# Mutating a minibinder against alpha-tubulin N-acetyltransferase

The target was alpha-tubulin N-acetyltransferase from Saprolegniaceae.

Target sequence: MDLEWRGISCPASMRCCTLDELLATLPSDRERLEAQIDRLGEQSAEAQGLRQPITSMVLVQSPKSLDEGHIVHVLVDDRQNGEIVGYLKTGTKHLYYMTAAGAYKEMDPVCVLDFYVVQQRHGHGAMLFRSMLERLQLRAKDLAYDRPSPKLGPFLAKYFGLRSFVPQSNRFVLFDAYFETTQ

Starting binder sequence: MSFVQEIMEQGKGLSDEEWLKFLDRLEESLREQYKNQEGSEEKMTEEELDEKLQDVANVKLYVQMRMEEKAKQ

Folding the sequences together gives this model.
């Protein structure tokens, strides 16, 4: 479903791409951009109460990230000398899902693993999320959400109707709609 | 029984507002238990604390989204 984002306003100078695309197109800025990702990863960890970042240049280059197909989607503000002002990391995880009946089943969903924007309530998160869905050719219901923030839930409910889920003991939220075959 | 299942059972019958208060108290209790556990035989690791706090956060999200659904009717 194509989303109607009429209530979200962003400057025209903003663009979304992957971190790999950004580093490839701005090779002379590589060191600066890598430092920005590391700094944002630290800010994301702090915002989530984590002891250490789950996104950094070392981590994105790790064998685990390659095995899980991690993609770092980035929002760039070209007015600020091409500054990265937010990111969203996706990847595939092997999960044990507990159904409402108490049975477990194994699955390998594509997940939102980390999601951070520097300036909140400016539509930046929505731009990143839409860009990620378009790139991956997925619907919001087709994803698992690692450590979803209190703000992400209402966003998903408002724009995608995603509300009901069975609470899990594995950090992830999969909405009940994930298991439905309808669009 | 998983910790999430224990939370859901213990909160059974609470209103949404009572749920949020219960979950806040549980979160505080977990942090206090971790802080005060030196010398205890059943110590909680920092990783175990983080896992339990995330379980509480996800149940809190579940309650909050249910509250938002009721408010839109």
């Amino acid at each position: 479903m194509d989303l109607e984002w009429r209530g979200i306003s962003c400057p025209a100078s903003m663009r979304c791409c992957t971190l790999d695309e950004l580093l490839a197109t701005l090779p002379s800025d590589r060191e600066r951009l890598e430092a920005q990702i590391d700094r944002l990863g630290e800010q994301s960890a702090e915002a989530q109460g984590l002891r250490q970042p789950i996104t950094s240049m070392v981590l994105v280059q790790s064998p685990k990230s390659l095995d899980e197909g991690h993609i770092v989607h980035v929002l760039v503000d070209d007015r600020q000398n091409g500054e990265i002002v937010g990111y969203l990391k996706t990847g595939t995880k092997h999960l044990y899902y507990m159904t409402a009946a108490g049975a477990y089943k194994e699955m390998d969903p594509v997940c939102v693993l980390d999601f951070y924007v520097v300036q909140q309530r400016h539509g930046h998160g929505a731009m990143l999320f839409r860009s990620m869905l378009e790139r991956l050719q997925l619907r919001a219901k087709d994803l698992a959400y690692d450590r979803p923030s209190p703000k992400l839930g209402p966003f998903l409910a408002k724009y995608f109707g995603l509300r009901s889920f069975v609470p899990q003991s594995n950090r992830f939220v999969l909405f009940d709609a994930y298991f439905e075959t309808t669009q | 029984m998983s910790f999430v299942q224990e939370i859901m059972e213990q909160g059974k019958g609470l209103s949404d507002e009572e749920w949020l208060k219960f979950l806040d108290r549980l979160e505080e209790s977990l942090r206090e238990q971790y802080k005060n556990q030196e010398g205890s035989e059943e110590k909680m690791t920092e990783e175990e604390l983080d896992e339990k706090l995330q379980d509480v956060a996800n149940v809190k999200l579940y309650v909050q989204m249910r509250m938002e659904e009721k408010a839109k009717q």

All structures and effects on binding described here were computed, not measured.

## 1. M44I+Y62E

M44I+Y62E was predicted to destabilize the complex greatly, and no reliable binding pose emerged. The binder's loop residue Met44 had made no steady contact, but its Tyr62, on helix 3, had packed against target Phe165 and Pro167. A charged glutamate probably suited that nonpolar surface poorly, although neither mutation was tested alone.

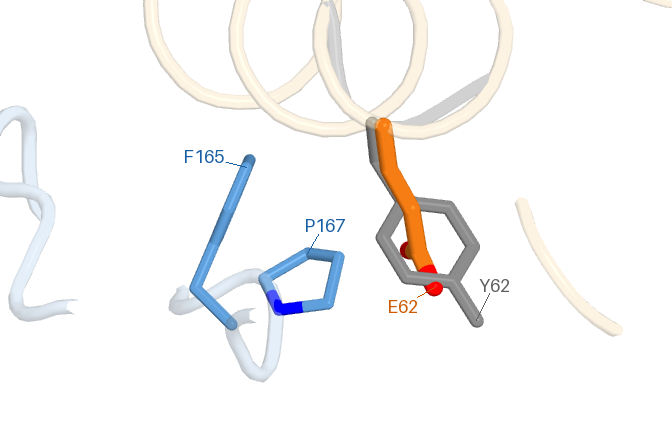
Y62E near target Phe165 and Pro167, with the old side chain gray, the new one orange and target residues blue. Dashes in these pictures mark polar contacts in a single prediction; the text follows the consensus of the predictions, so the two can differ.

## 2. K72S

K72S was predicted to leave stability essentially unchanged. Serine removed a positive charge near target Arg163 and made no steady contact itself, while binder Glu69 lost its salt bridge to that arginine. The two effects may have cancelled. The starting design remained the current lead.

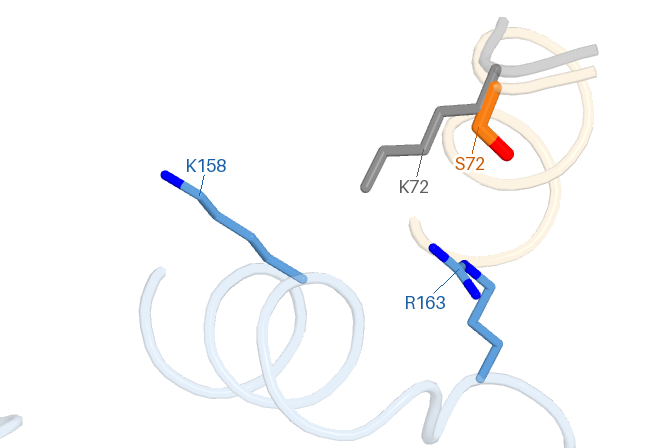
K72S near target Lys158 and Arg163.

## 3. S2Q+D50L+L61Y

Strong destabilization was predicted for S2Q+D50L+L61Y, which had no dependable pose. In the binder, Ser2 had only grazed target Ser169, Asp50 had formed a salt bridge with target Arg51, and Leu61 had rested on target Pro148 and Phe165. The bulky, hydroxyl-bearing tyrosine may have fitted badly, but its effect could not be separated from the others.

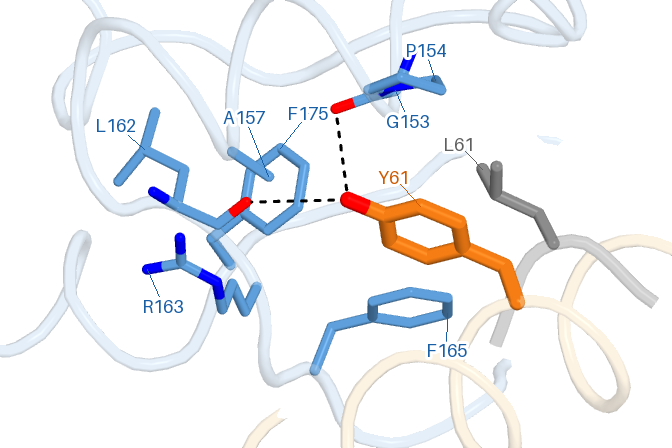
L61Y amid target residues including Gly153, Phe165 and Phe175.

## 4. M65H+E68W+K72Q

M65H+E68W+K72Q was predicted to destabilize the complex severely, leaving its arrangement uncertain. Binder Met65 had packed against target Gly153, Arg163 and Phe175, binder Glu68 against target Pro154, and binder Lys72 had lain near target Arg163. Polar histidine may have replaced methionine poorly, or the large tryptophan may have crowded the target helix.

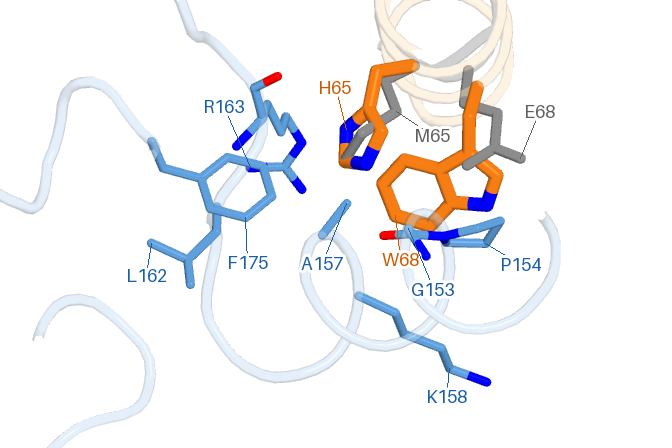
M65H and E68W near target Gly153, Pro154, Arg163 and Phe175.

## 5. E46R+Y62L+E69Q

For E46R+Y62L+E69Q, the prediction was a large loss of stability, with no trustworthy pose. Binder Glu46 and Glu69 had paired with target Arg51 and Arg163, respectively. Reversing one charge and neutralizing the other probably cost both salt bridges, while leucine offered target Phe165 and Pro167 less surface than tyrosine had.

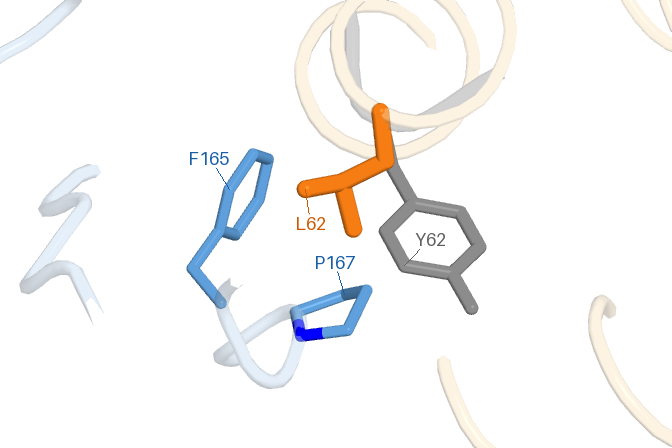
Y62L, overlaid on the earlier design's pose, beside target Phe165 and Pro167.

## 6. Q5M+E69L

Together, Q5M and E69L were predicted to destabilize the complex sharply, and the binder could not be placed with confidence. Its Gln5, on helix 1, had packed on target Met98. Leucine at position 69 could not reproduce glutamate's salt bridge to target Arg163, though losing that bridge had been tolerated with K72S, so the cause remained unclear.

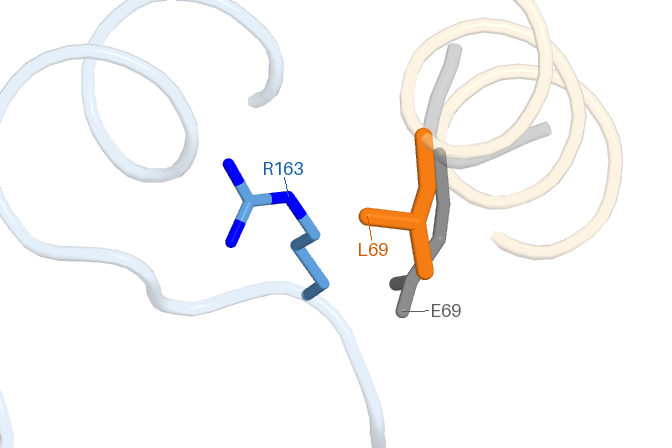
E69L beside target Arg163.

## 7. S2V+M8E+E68Q

S2V+M8E+E68Q gave a much less stable predicted complex, without a well-defined pose. Binder Ser2 and Met8 had merely brushed target Ser169 and Pro167, and binder Glu68 had leaned on target Pro154. These modest contacts did not explain so large an effect.

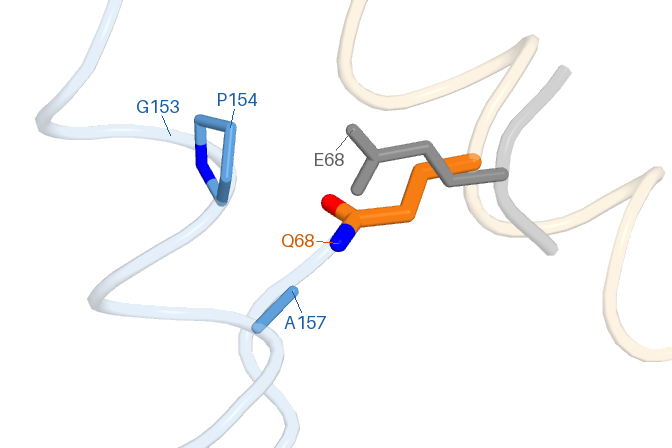
E68Q near target Gly153, Pro154 and Ala157.

## 8. V4S+E47D+K72L

The variant V4S+E47D+K72L was predicted to destabilize the complex heavily and yielded no credible pose. Binder Val4 had packed against target Pro167 and Ser169, a contact that small, polar serine may have filled poorly. Binder Glu47 had scarcely reached target Arg51, and binder Lys72 had offered only a like charge near target Arg163.

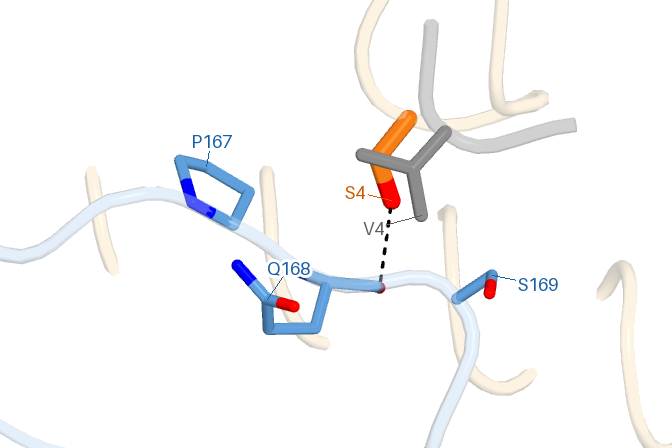
V4S beside target Pro167, Gln168 and Ser169.

## 9. M8I+L61I+K72E

A steep drop in stability was predicted for M8I+L61I+K72E, whose pose was unresolved. Glutamate at binder position 72 could in principle attract target Arg163, and binder Met8 had had little contact to lose. Isoleucine, however, branches closer to the backbone than leucine and may have disturbed position 61's packing on target Pro148 and Phe165.

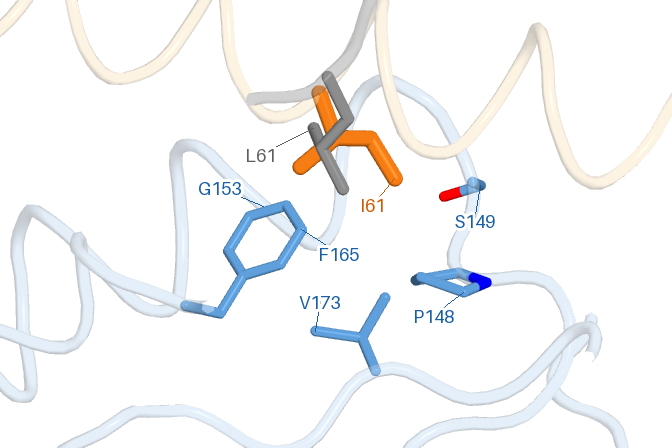
L61I near target Pro148, Phe165 and Val173.

## 10. V4H+M65Q+E69Y

V4H+M65Q+E69Y was predicted to destabilize the complex markedly, with no convincing placement of the binder. Polar side chains replaced its Val4, which had met target Pro167, and its Met65, which had met target Gly153 and Phe175. Tyrosine also removed the charge facing target Arg163. Any of these could have contributed.

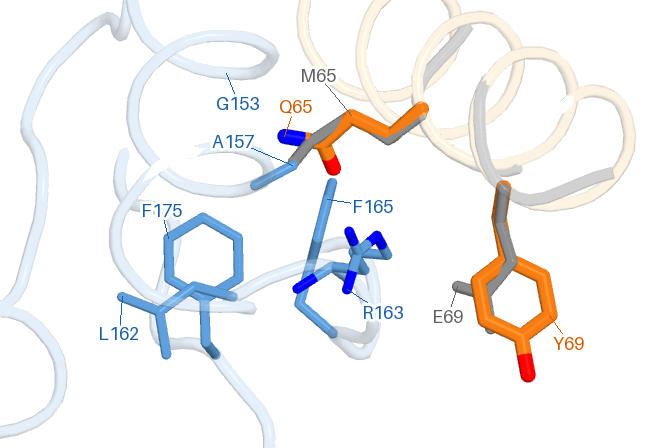
M65Q and E69Y, overlaid on the earlier design's pose, near target Gly153, Arg163 and Phe175.

## 11. F3A

F3A was predicted to destabilize the complex, and its pose was uncertain. Binder Phe3, on helix 1, had made no steady contact with the target, so the interface offered no direct explanation. Its ring may have supported the binder's own fold.

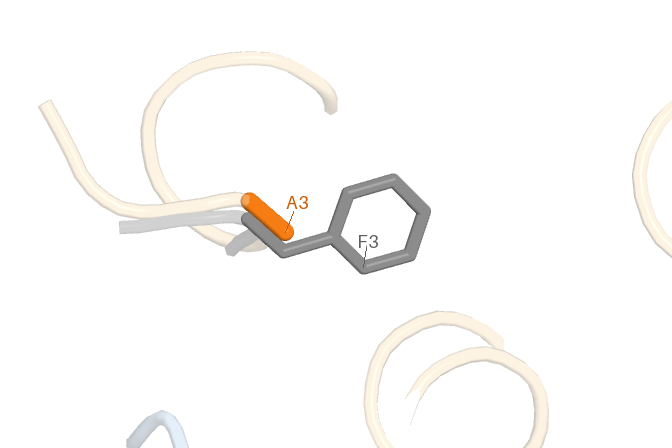
F3A, with no target residue close enough to be drawn.

## 12. E46Q+Q54I+E69Q

Combining E46Q, Q54I and E69Q was predicted to destabilize the complex greatly, and no reliable pose was found. The two new glutamines lacked the charges that had paired with target Arg51 and Arg163. Binder Gln54 had lain against target Arg147 and Arg171, polar surroundings that isoleucine may have suited less well.

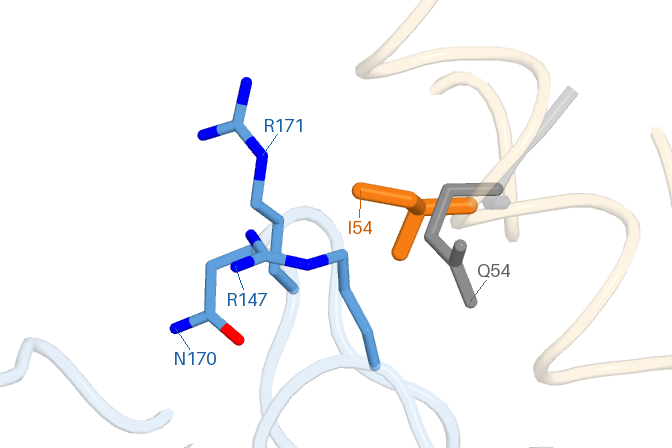
Q54I near target Arg147, Asn170 and Arg171.

## 13. S2T+E46D

S2T+E46D was predicted to stabilize the complex and became the current lead. Binder Thr2 grazed target Ser169 as serine had, and binder Asp46 kept both the packing and the salt bridge with target Arg51. The shorter acid evidently sufficed, but these unchanged contacts did not explain the gain.

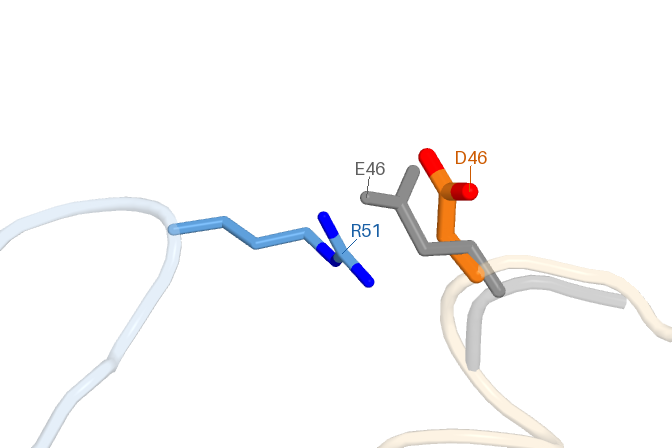
E46D beside target Arg51.

## 14. M65V

Added to the current lead, M65V was predicted to destabilize the complex severely, leaving no dependable pose. This single mutation isolated the importance of binder position 65. Valine is hydrophobic but short and branched, and probably could not span the surface that methionine had covered across target Gly153, Arg163 and Phe175.

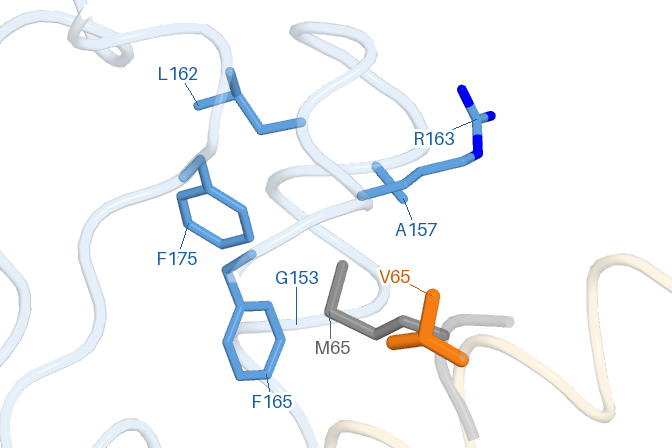
M65V near target Gly153, Arg163 and Phe175.

## 15. D55I

D55I was predicted to stabilize the complex greatly and was carried forward with S2T+E46D. Binder Asp55 had hardly touched target Gln168 and Ser169, whereas Ile55 packed against target Ser169 and Asn170. Binder Asn58 also gained packing on target Val173. Isoleucine probably let helix 3 settle against this loop without the cost of burying an unpaired charge.

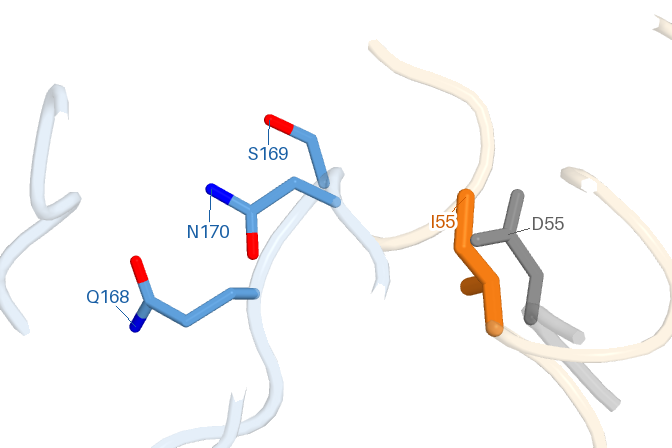
D55I beside target Gln168, Ser169 and Asn170.

## 16. N58D+L61V

With N58D+L61V, the predicted complex was far less stable than the current lead's, and its pose was doubtful. Binder Asn58 had hydrogen-bonded to the backbone of target Arg171 and packed on target Val173. Aspartate cannot donate a hydrogen bond as asparagine's amide can, and valine may have fallen short of target Pro148 and Phe165. Either could have been responsible.

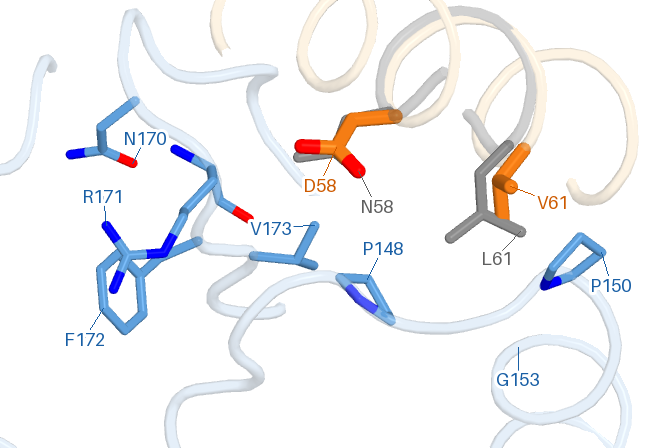
N58D and L61V, overlaid on the earlier design's pose, near target Pro148, Arg171 and Val173.

## 17. D50Q+L61M+M65F

D50Q+L61M+M65F was predicted to stabilize the complex and became the current lead. Binder position 50 traded its salt bridge with target Arg51 for packing on target Leu50. Binder Met61 kept the contact with target Phe165 and reached Val173 in place of Pro148. Binder Phe65 retained target Gly153 and Arg163, exchanging Phe175 for Ala157 and Phe165.

Elsewhere, binder Thr2 packed on target Ser169, binder Tyr34 hydrogen-bonded to target Arg51, and binder Gln54 hydrogen-bonded to the backbone of target Pro148. A flexible methionine beside a broad ring may have filled the nonpolar patch better, though no single mutation could be credited.

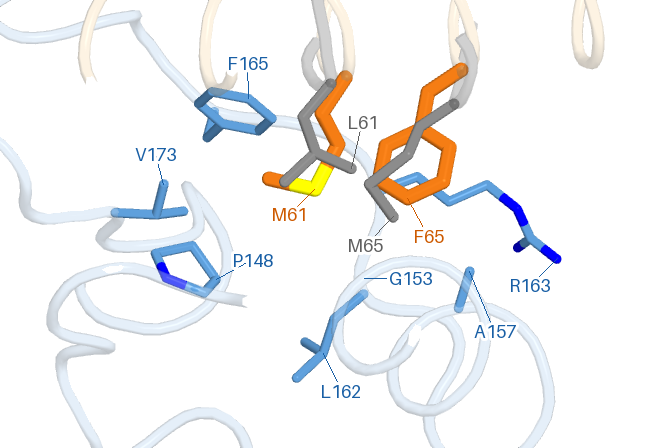
M65F and L61M near target Gly153, Ala157, Arg163, Phe165 and Val173.

## What the predictions favor

The best design carried S2T+E46D+D50Q+D55I+L61M+M65F and was predicted, with a confidently modelled interface, to form a far more stable complex than the starting design.

Final binder sequence: MTFVQEIMEQGKGLSDEEWLKFLDRLEESLREQYKNQEGSEEKMTDEELQEKLQIVANVKMYVQFRMEEKAKQ

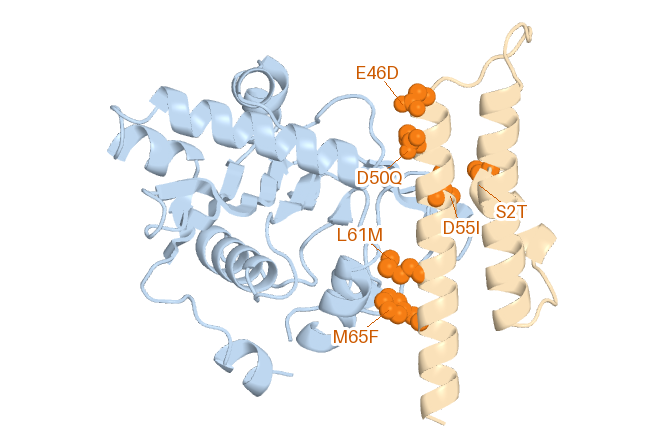
The final complex, with the target pale blue, the binder pale orange and side chains that differ from the start as orange spheres.

The predictions favored a binder that laid large hydrophobic side chains from helix 3 over the patch around target Phe165: methionine at position 61, tyrosine at 62 and phenylalanine at 65. Binder Ile55, the clearest single gain, packed on target Ser169 and Asn170, while binder Thr2 and Val4 met the same loop from the N-terminal end.

Polar binder residues complemented this core. Amides at positions 54 and 58 hydrogen-bonded to the target backbone, and acids at 46, 51 and 69 paired with target Arg51, Arg171 and Arg163, respectively. Not every salt bridge appeared essential, since the one from binder Asp50 was lost in a variant that improved.

The predictions argued most directly against valine at binder position 65, aspartate at 55 and trimming Phe3 to alanine. Short branched residues at 61, polar replacements at 4, 62 or 65, and loss of the acid at 46 or 69 also looked unfavorable, but these were seen only alongside other mutations.